The target was a DUF1795 domain-containing protein.

Target sequence: MNYITHEGTLTLPGCDGFVDETVNILKLPQHQASLVISRARLSEGLLPDVYLSRQIAKLKKDTRHFLSSEPVPVMLGDIPALELSCSFEKQNVKIYQQLLCTQQTPALLVLSFTRLAPLDEAATQWWQQVKASFASRQA

Starting minibinder sequence: GKVHLSPAELERRAFELFRDDPFLAGFLVAVLGDKGLSVEELAALLREEAKSDSSIRAEAERFGDAFIEAFARMLHRFLYEQ

Co-folded model of the target and the binder:
């Protein structure tokens, strides 16, 4: 099987069913932002709405001034996903997050776009372009 | 009582917590990514975060301050040692 990284592709002869534990962390200092890409590992077939509900419950418990939208259907490239926006206060810093997740068997692909400022028009357009750019390998 | 794990095992646990909580990870990267804090300064911030973050608190209660120090080393590596 092939394993594709940002730098290139490896062939893993005779390997099926490995678990990818990679977290991609992008610092975006000119936007006072981060983009974290993770693969949620759960013992059971996790649906995006169940995952988001669990994460929201934890955030509401662990933060101050928590506000969240309802999950909204969006597209990650050509792939359906769920996205929510939230804001909260941690350690006296106001945080604004867009959390997007979609099922990419065998894992749940999760994108967390975090800003230290509200999502203005420029940041909204930037984030839409990022989501639209996704090209799935399973297609 | 506290369970004794090696520093490497504690760092692995800290990475798993970070990996499995993209909200927390996104917060930490956004706030701290360009600060250039020392491991000790990061540990102080993570001790404060443990007062509110239930996952960090649970690990710190189980493994003591050694977990916080391991988390700070892991975070320092991911944020500043590229």
């Amino acid at each position: 099987m092939n394993y594709i990284t940002h730098e290139g592709t490896l062939t893993l002869p005779g390997c099926d069913g490995f678990v990818d534990e990679t977290v991609n962390i992008l610092k975006l200092p000119q936007h006072q932002a981060s983009l974290v890409i993770s693969r949620a590992r759960l013992s059971e077939g996790l649906l995006p709405d169940v995952y988001l509900s669990r994460q929201i419950a934890k955030l509401k418990k662990d933060t101050r001034h928590f506000l969240s939208s309802e999950p909204v259907p969006v597209m990650l490239g050509d792939i359906p996903a769920l996205e929510l926006s939230c804001s909260f206060e941690k350690q006296n810093v106001k945080i604004y997050q867009q959390l997007l997740c979609t099922q990419q068997t065998p894992a749940l692909l999760v994108l967390s776009f975090t800003r230290l400022a509200p999502l203005d028009e420029a940041a909204t357009q930037w984030w839409q372009q990022v989501k639209a750019s996704f090209a799935s390998r399973q297609a | 009582g506290k369970v004794h794990l090696s520093p490497a095992e504690l760092e692995r646990r800290a990475f798993e917590l970070f990996r499995d909580d993209p909200f927390l990870a996104g917060f930490l990267v956004a706030v701290l990514g360009d600060k250039g804090l020392s491991v000790e300064e990061l540990a102080a911030l993570l001790r404060e975060e443990a007062k509110s973050d239930s996952s960090i608190r649970a690990e710190a209660e189980r493994f003591g301050d050694a977990f916080i120090e391991a988390f700070a080393r892991m975070l320092h590596r991911f944020l500043y040692e590229q």

All structures and effects of sequence changes were inferred from a predictive model, not measured.

The first step, V29->W in the binder, was a large loss for predicted binding. In helix 2, the valine had nestled against target I25, K27 and S34. With tryptophan, the model could not place the binder reliably, which suggests that the bulky ring did not fit. The starting design remained the incumbent, the best so far and the basis for the next step.

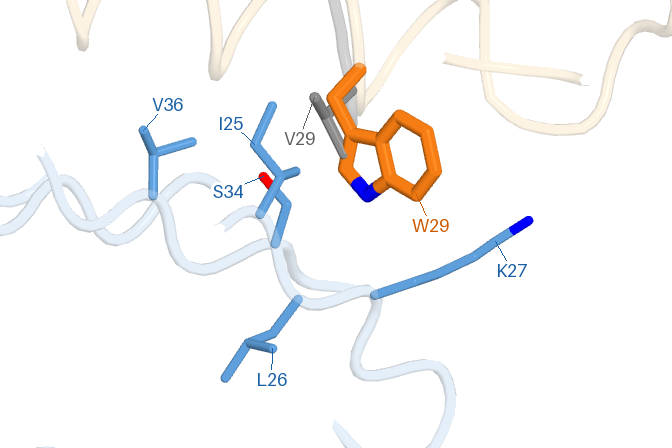
V29->W near target I25, K27 and S34, with the old side chain gray, the new one orange and target residues blue. These views use one predicted model apiece and draw its polar contacts as dashes; the description keeps to bonds found in a majority of the models.

Next came S52->K, and the computed verdict was neutral. This helix 3 serine only grazed target D62 and K90. Lysine offered a charge complementary to D62 but merely brushed it, forming no salt bridge, and was not kept.

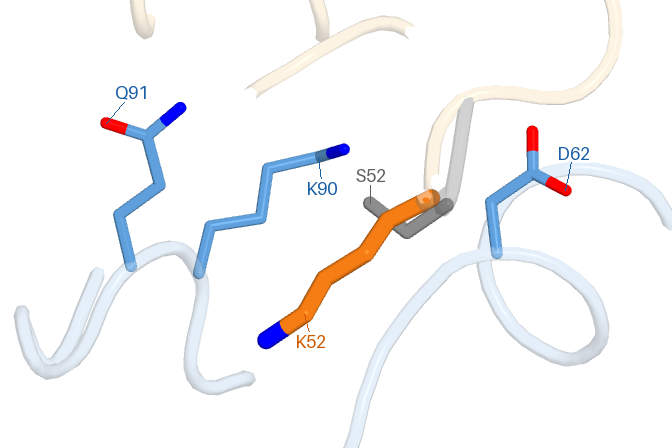
S52->K near target D62, K90 and Q91.

The P22->S + S52->K + D53->R variant was a weaker predicted binder than the incumbent. In helix 2, serine 22 gained hydrogen bonds to target S38 and Y51 but lost proline's contact with L99. Reversing the charge at loop position 53 removed salt bridges to target K58 and K90. That was a plausible cost, although the step did not isolate it, and the set was discarded.

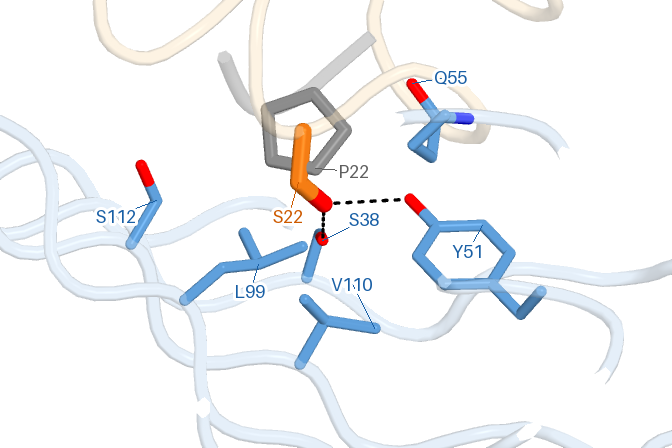
P22->S among target S38, Y51, L99, V110 and S112.

When L79->Y was set against the incumbent, its modelled binding was indistinguishable. This helix 5 position exchanged a backbone hydrogen bond to target K27 for packing against the same lysine. Other contacts came and went, apparently to no net effect, and leucine stayed.

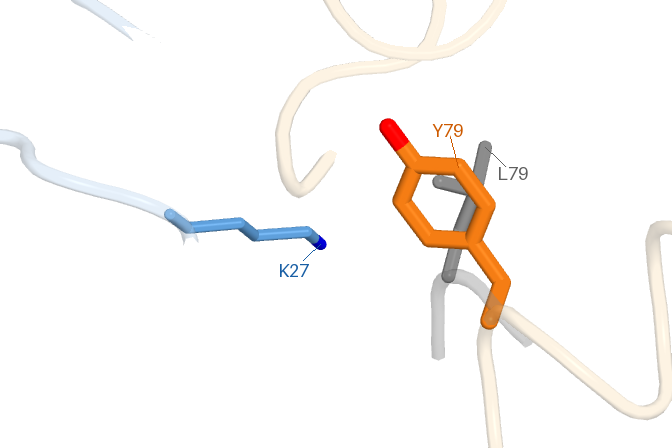
L79->Y beside target K27.

For A25->L, the model predicted essentially unaltered binding. Both side chains reached from helix 2 to target V36, so the extra hydrophobic bulk found no new partner. Gains elsewhere came with losses, including the contact between binder F18 and target I25. The incumbent stood.

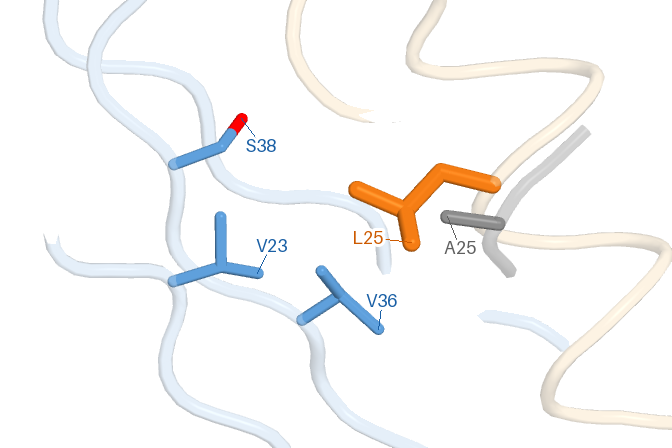
A25->L near target V23, V36 and S38.

The sequence containing P22->G was predicted to bind the target far more tightly. Glycine gave up proline's packing against target L99 and V110, kept the backbone hydrogen bond to S112 and added one to Y51. Nearby, binder R19 gained contacts with target S38 and R39. Having no side chain may have let the start of helix 2 settle closer to its polar partners than proline or serine allowed. This variant became the incumbent.

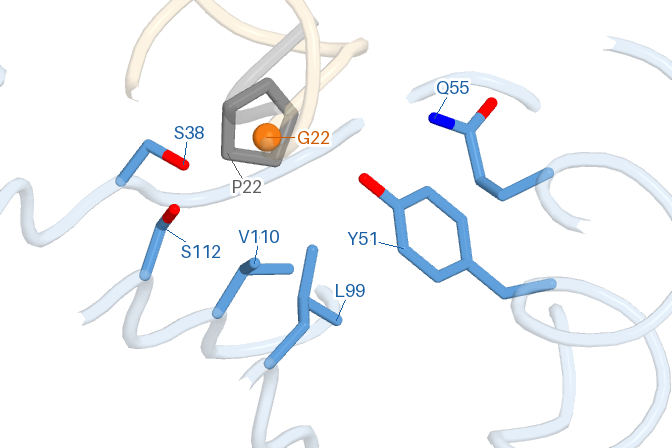
P22->G among target Y51, L99, V110 and S112.

By the model's account, S52->T made no real difference to binding. Threonine added a methyl group but, like serine, only skirted target D62 and K90. It was not carried forward.

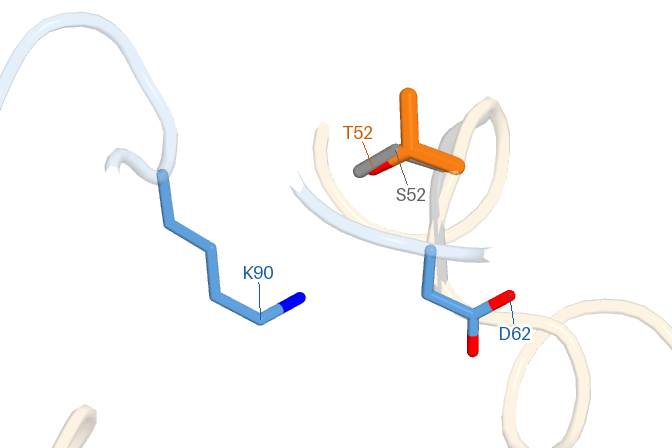
S52->T near target D62 and K90.

The next substitution was L45->F, and the predicted verdict was a gain. Leucine, in helix 3, had engaged target Q91 through a backbone hydrogen bond. Phenylalanine preserved that bond and also lay against the glutamine, as binder E48 now did, while binder F23 reached target L52. The broad ring probably covered this target loop more fully. F45 joined G22 in the incumbent.

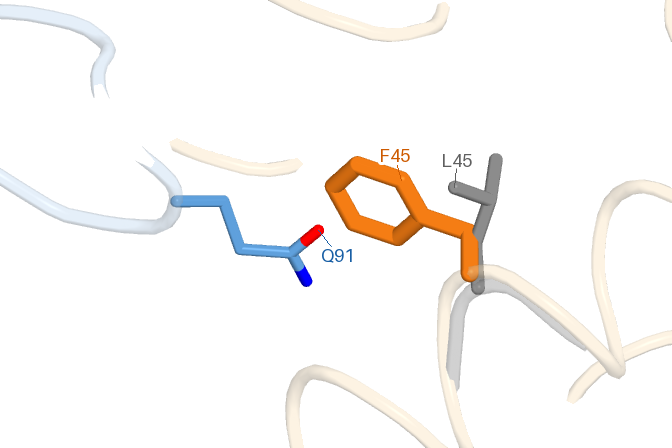
L45->F beside target Q91.

Made on this new background, the S52->T variant was no different from the incumbent in predicted binding. Either residue made only glancing contact with target D62, and serine was retained.

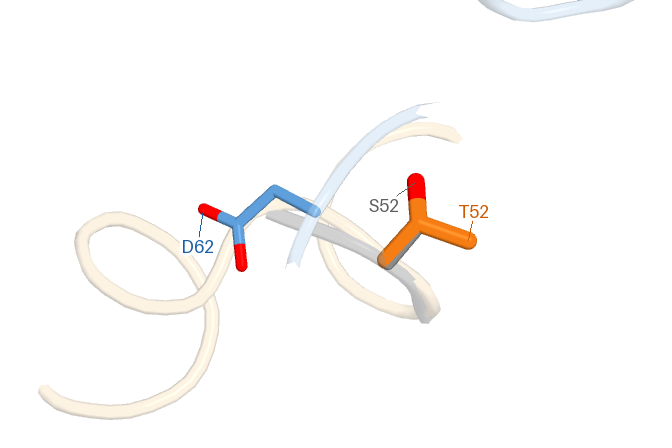
S52->T beside target D62.

Compared with the incumbent, R19->S was inferior in modelled binding. The helix 1 arginine had formed a salt bridge with target E21 and stretched along V23, R39 and R41. Serine kept the backbone hydrogen bond to target S38 and bonded to the backbone of R39, but was presumably too short to replace the lost contacts. Arginine stayed.

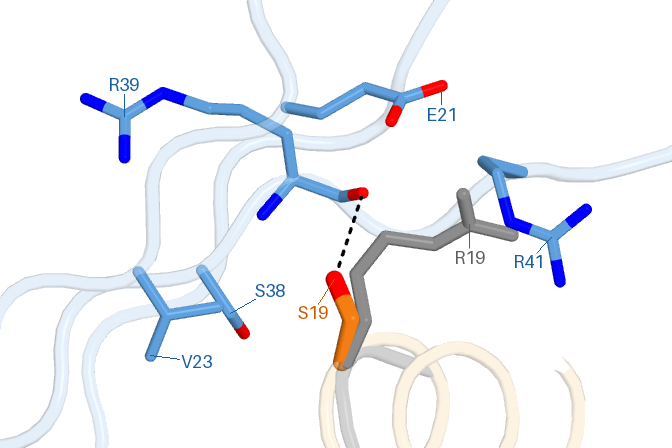
R19->S among target E21, V23, S38, R39 and R41.

For F67->Y, the calculation returned much the same predicted binding. Neither ring at this helix 5 position made lasting contact with the target. New contacts elsewhere, from binder D20 to target A40 and binder S55 to target K58, brought no evident benefit, and the substitution was dropped.

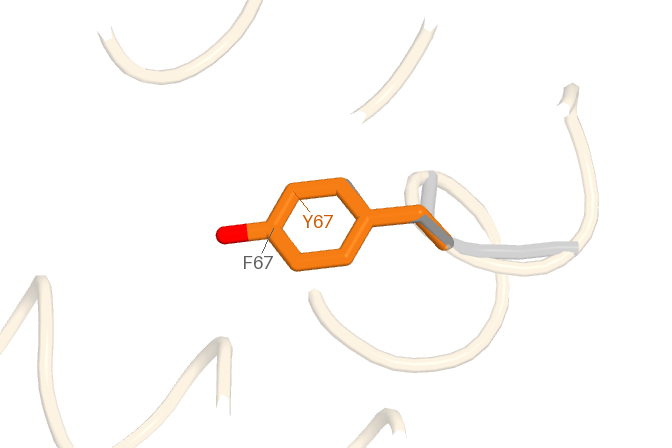
F67->Y, with no target residue close enough to be drawn.

The sequence containing F23->A + S52->T + F78->Q was predicted to bind more tightly. In helix 2, F23 had contacted a broad target patch including L52, L59, L84, C86 and L99. Alanine retained the contact with target L59 and the backbone hydrogen bond to Q97, and added another to Q55. Binder T52 remained peripheral, while Q78 in helix 5 largely surrendered the packing against target I25. Binder R19 also lost its salt bridge to target E21.

These changes, mostly losses, did not readily explain the gain. A smaller residue 23 may have seated the backbone better, but no substitution could be credited alone. All three entered the incumbent.

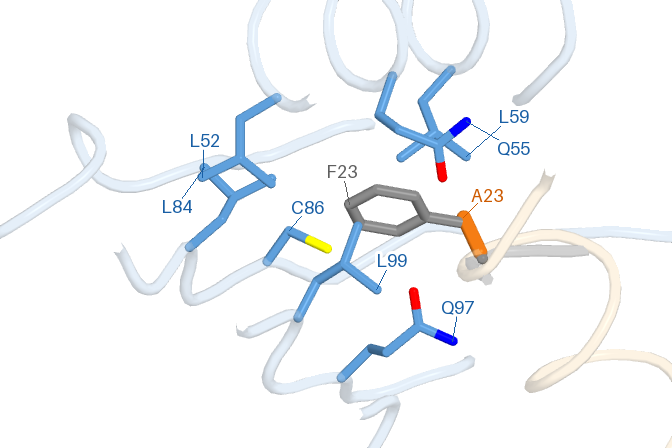
F23->A among target L52, Q55, L59, C86, Q97 and L99.

As modelled, V31->W was of little consequence for binding. Valine in helix 2 had scarcely reached target V93, I95 and L116, whereas tryptophan rested against V93 and L116. The added hydrophobic contact brought no clear advantage and was not kept.

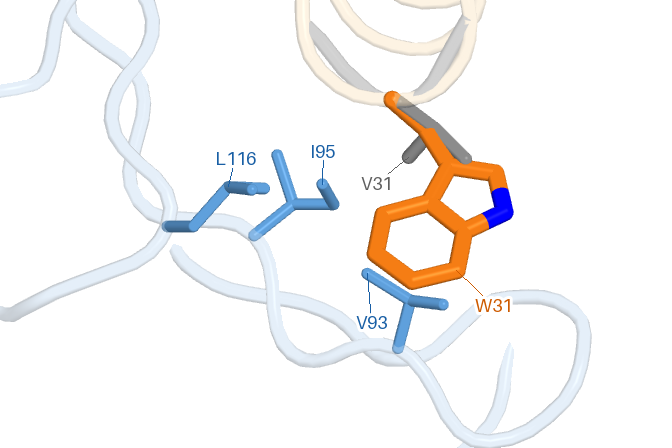
V31->W near target V93, I95 and L116.

On evaluating D34->E, the model gave a neutral verdict. The longer loop side chain kept its negative charge but leaned against target K27 instead of forming a salt bridge, suggesting that this ion pair contributed little. Aspartate remained.

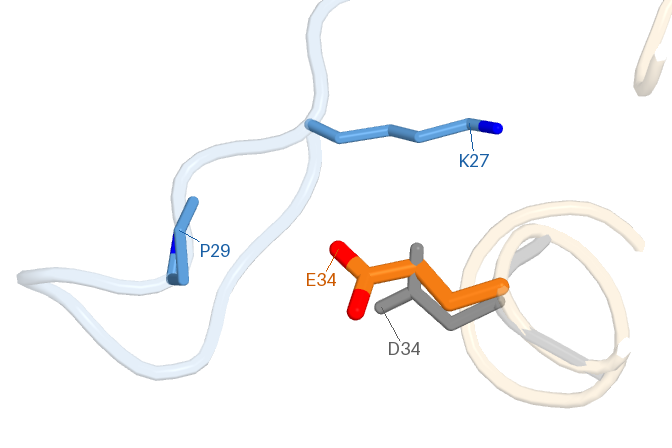
D34->E near target K27 and P29.

The F15->Y variant was neither a stronger nor a weaker predicted binder than the incumbent. The helix 1 phenylalanine had touched target E21 and V23. Tyrosine still covered V23 and hydrogen-bonded to the backbone of both, but those bonds may only have repaid the cost of taking its hydroxyl out of water. The incumbent was unchanged.

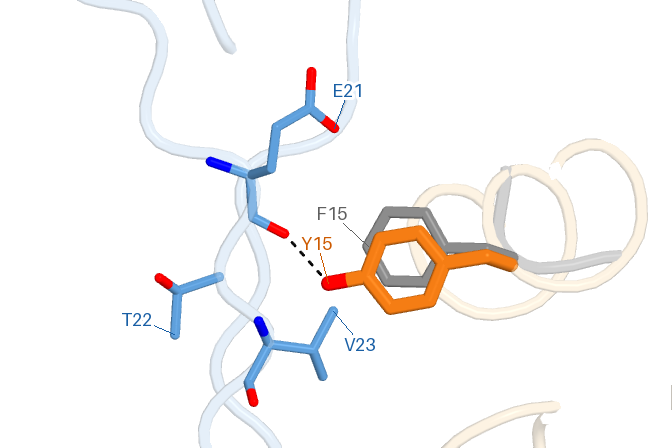
F15->Y near target E21, T22 and V23.

Set against the incumbent, D53->Q was indistinguishable in computed binding. Glutamine replaced the salt bridges to target K58 and K90 with a hydrogen bond to K58, while binder T52 bonded to target K90. It also removed a negative charge close to target D62, so relief of repulsion may have offset the lost attraction. It was not adopted.

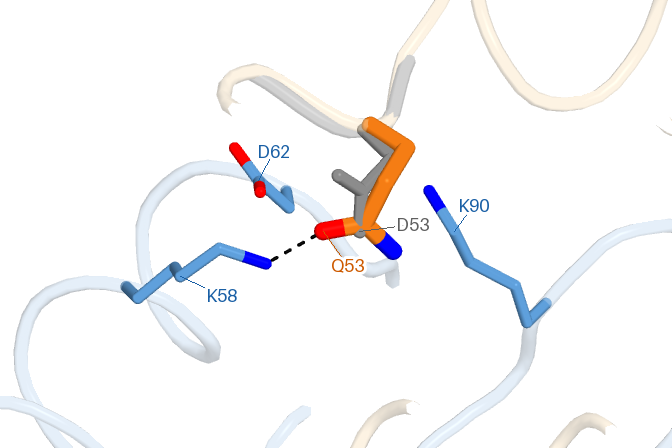
D53->Q among target K58, D62 and K90.

For R19->S + G22->L + A23->L, the model predicted impaired binding. The leucines added packing, L22 against target V36, S38, V110 and S112, and L23 against much of the patch once covered by phenylalanine. However, position 22 lost a backbone hydrogen bond to target Q55, and serine 19 lost arginine's contacts with target V23, R39 and R41. Because R19->S had already been harmful alone, the leucines' share was uncertain. The set was rejected.

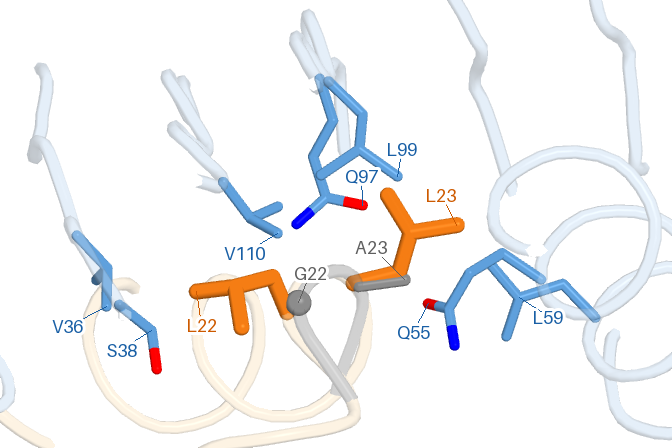
G22->L + A23->L among target V36, S38, Q55, L59, Q97, L99 and V110.

The sequence containing A30->R was predicted to bind about as tightly as the incumbent. Alanine in helix 2 had contacted target T114. Arginine also reached target A33, S34 and L116 and hydrogen-bonded to the backbone of Q32. Ordering a long, charged side chain perhaps cost what these contacts gained, and alanine stayed.

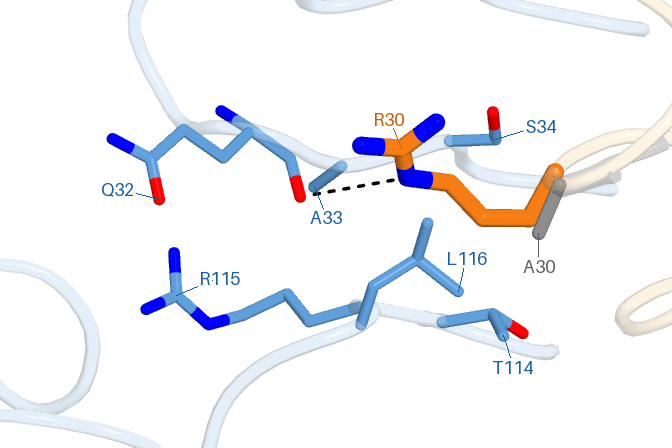
A30->R among target Q32, A33, S34, T114 and L116.

The best design overall carried P22->G + F23->A + L45->F + S52->T + F78->Q. Its predicted binding was far better than that of the start, and its interface was modelled with confidence.

Final sequence: GKVHLSPAELERRAFELFRDDGALAGFLVAVLGDKGLSVEELAAFLREEAKTDSSIRAEAERFGDAFIEAFARMLHRQLYEQ

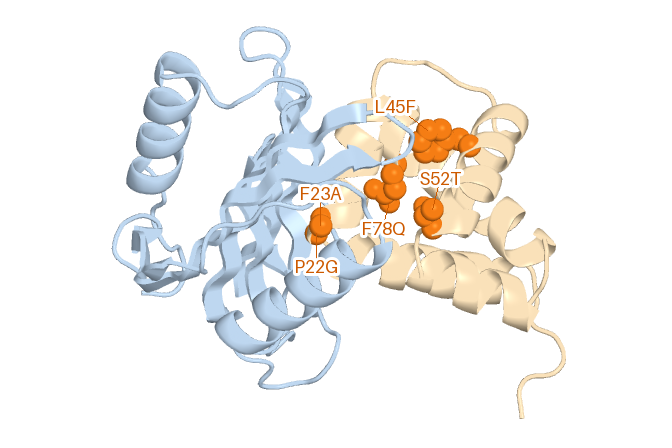
The whole final complex, with the target pale blue, the binder pale orange and side chains that differ from the start as orange spheres.

Against this target, the predictions favored a binder whose helix 2 began with small residues and offered backbone hydrogen bonds to target Y51, Q55, Q97 and S112. Glycine at binder position 22 had the strongest support, while alanine at 23 succeeded only in combination. They also favored an aromatic ring at 45 against target Q91, a compact hydrophobic residue at 29 against target I25, and arginine at 19 along target V23, R39 and R41. That arginine's reach seemed to matter more than its salt bridge to target E21, which returned in several neutral variants.

The changes to avoid were tryptophan at binder position 29, serine at 19 and, less certainly, a positive charge at 53 near target K58 and K90, where aspartate and glutamine served about equally. Position 52 was indifferent to the residues tried singly, and larger side chains at 15, 25, 30, 31 and 79 brought no predicted benefit, even when they made more contact.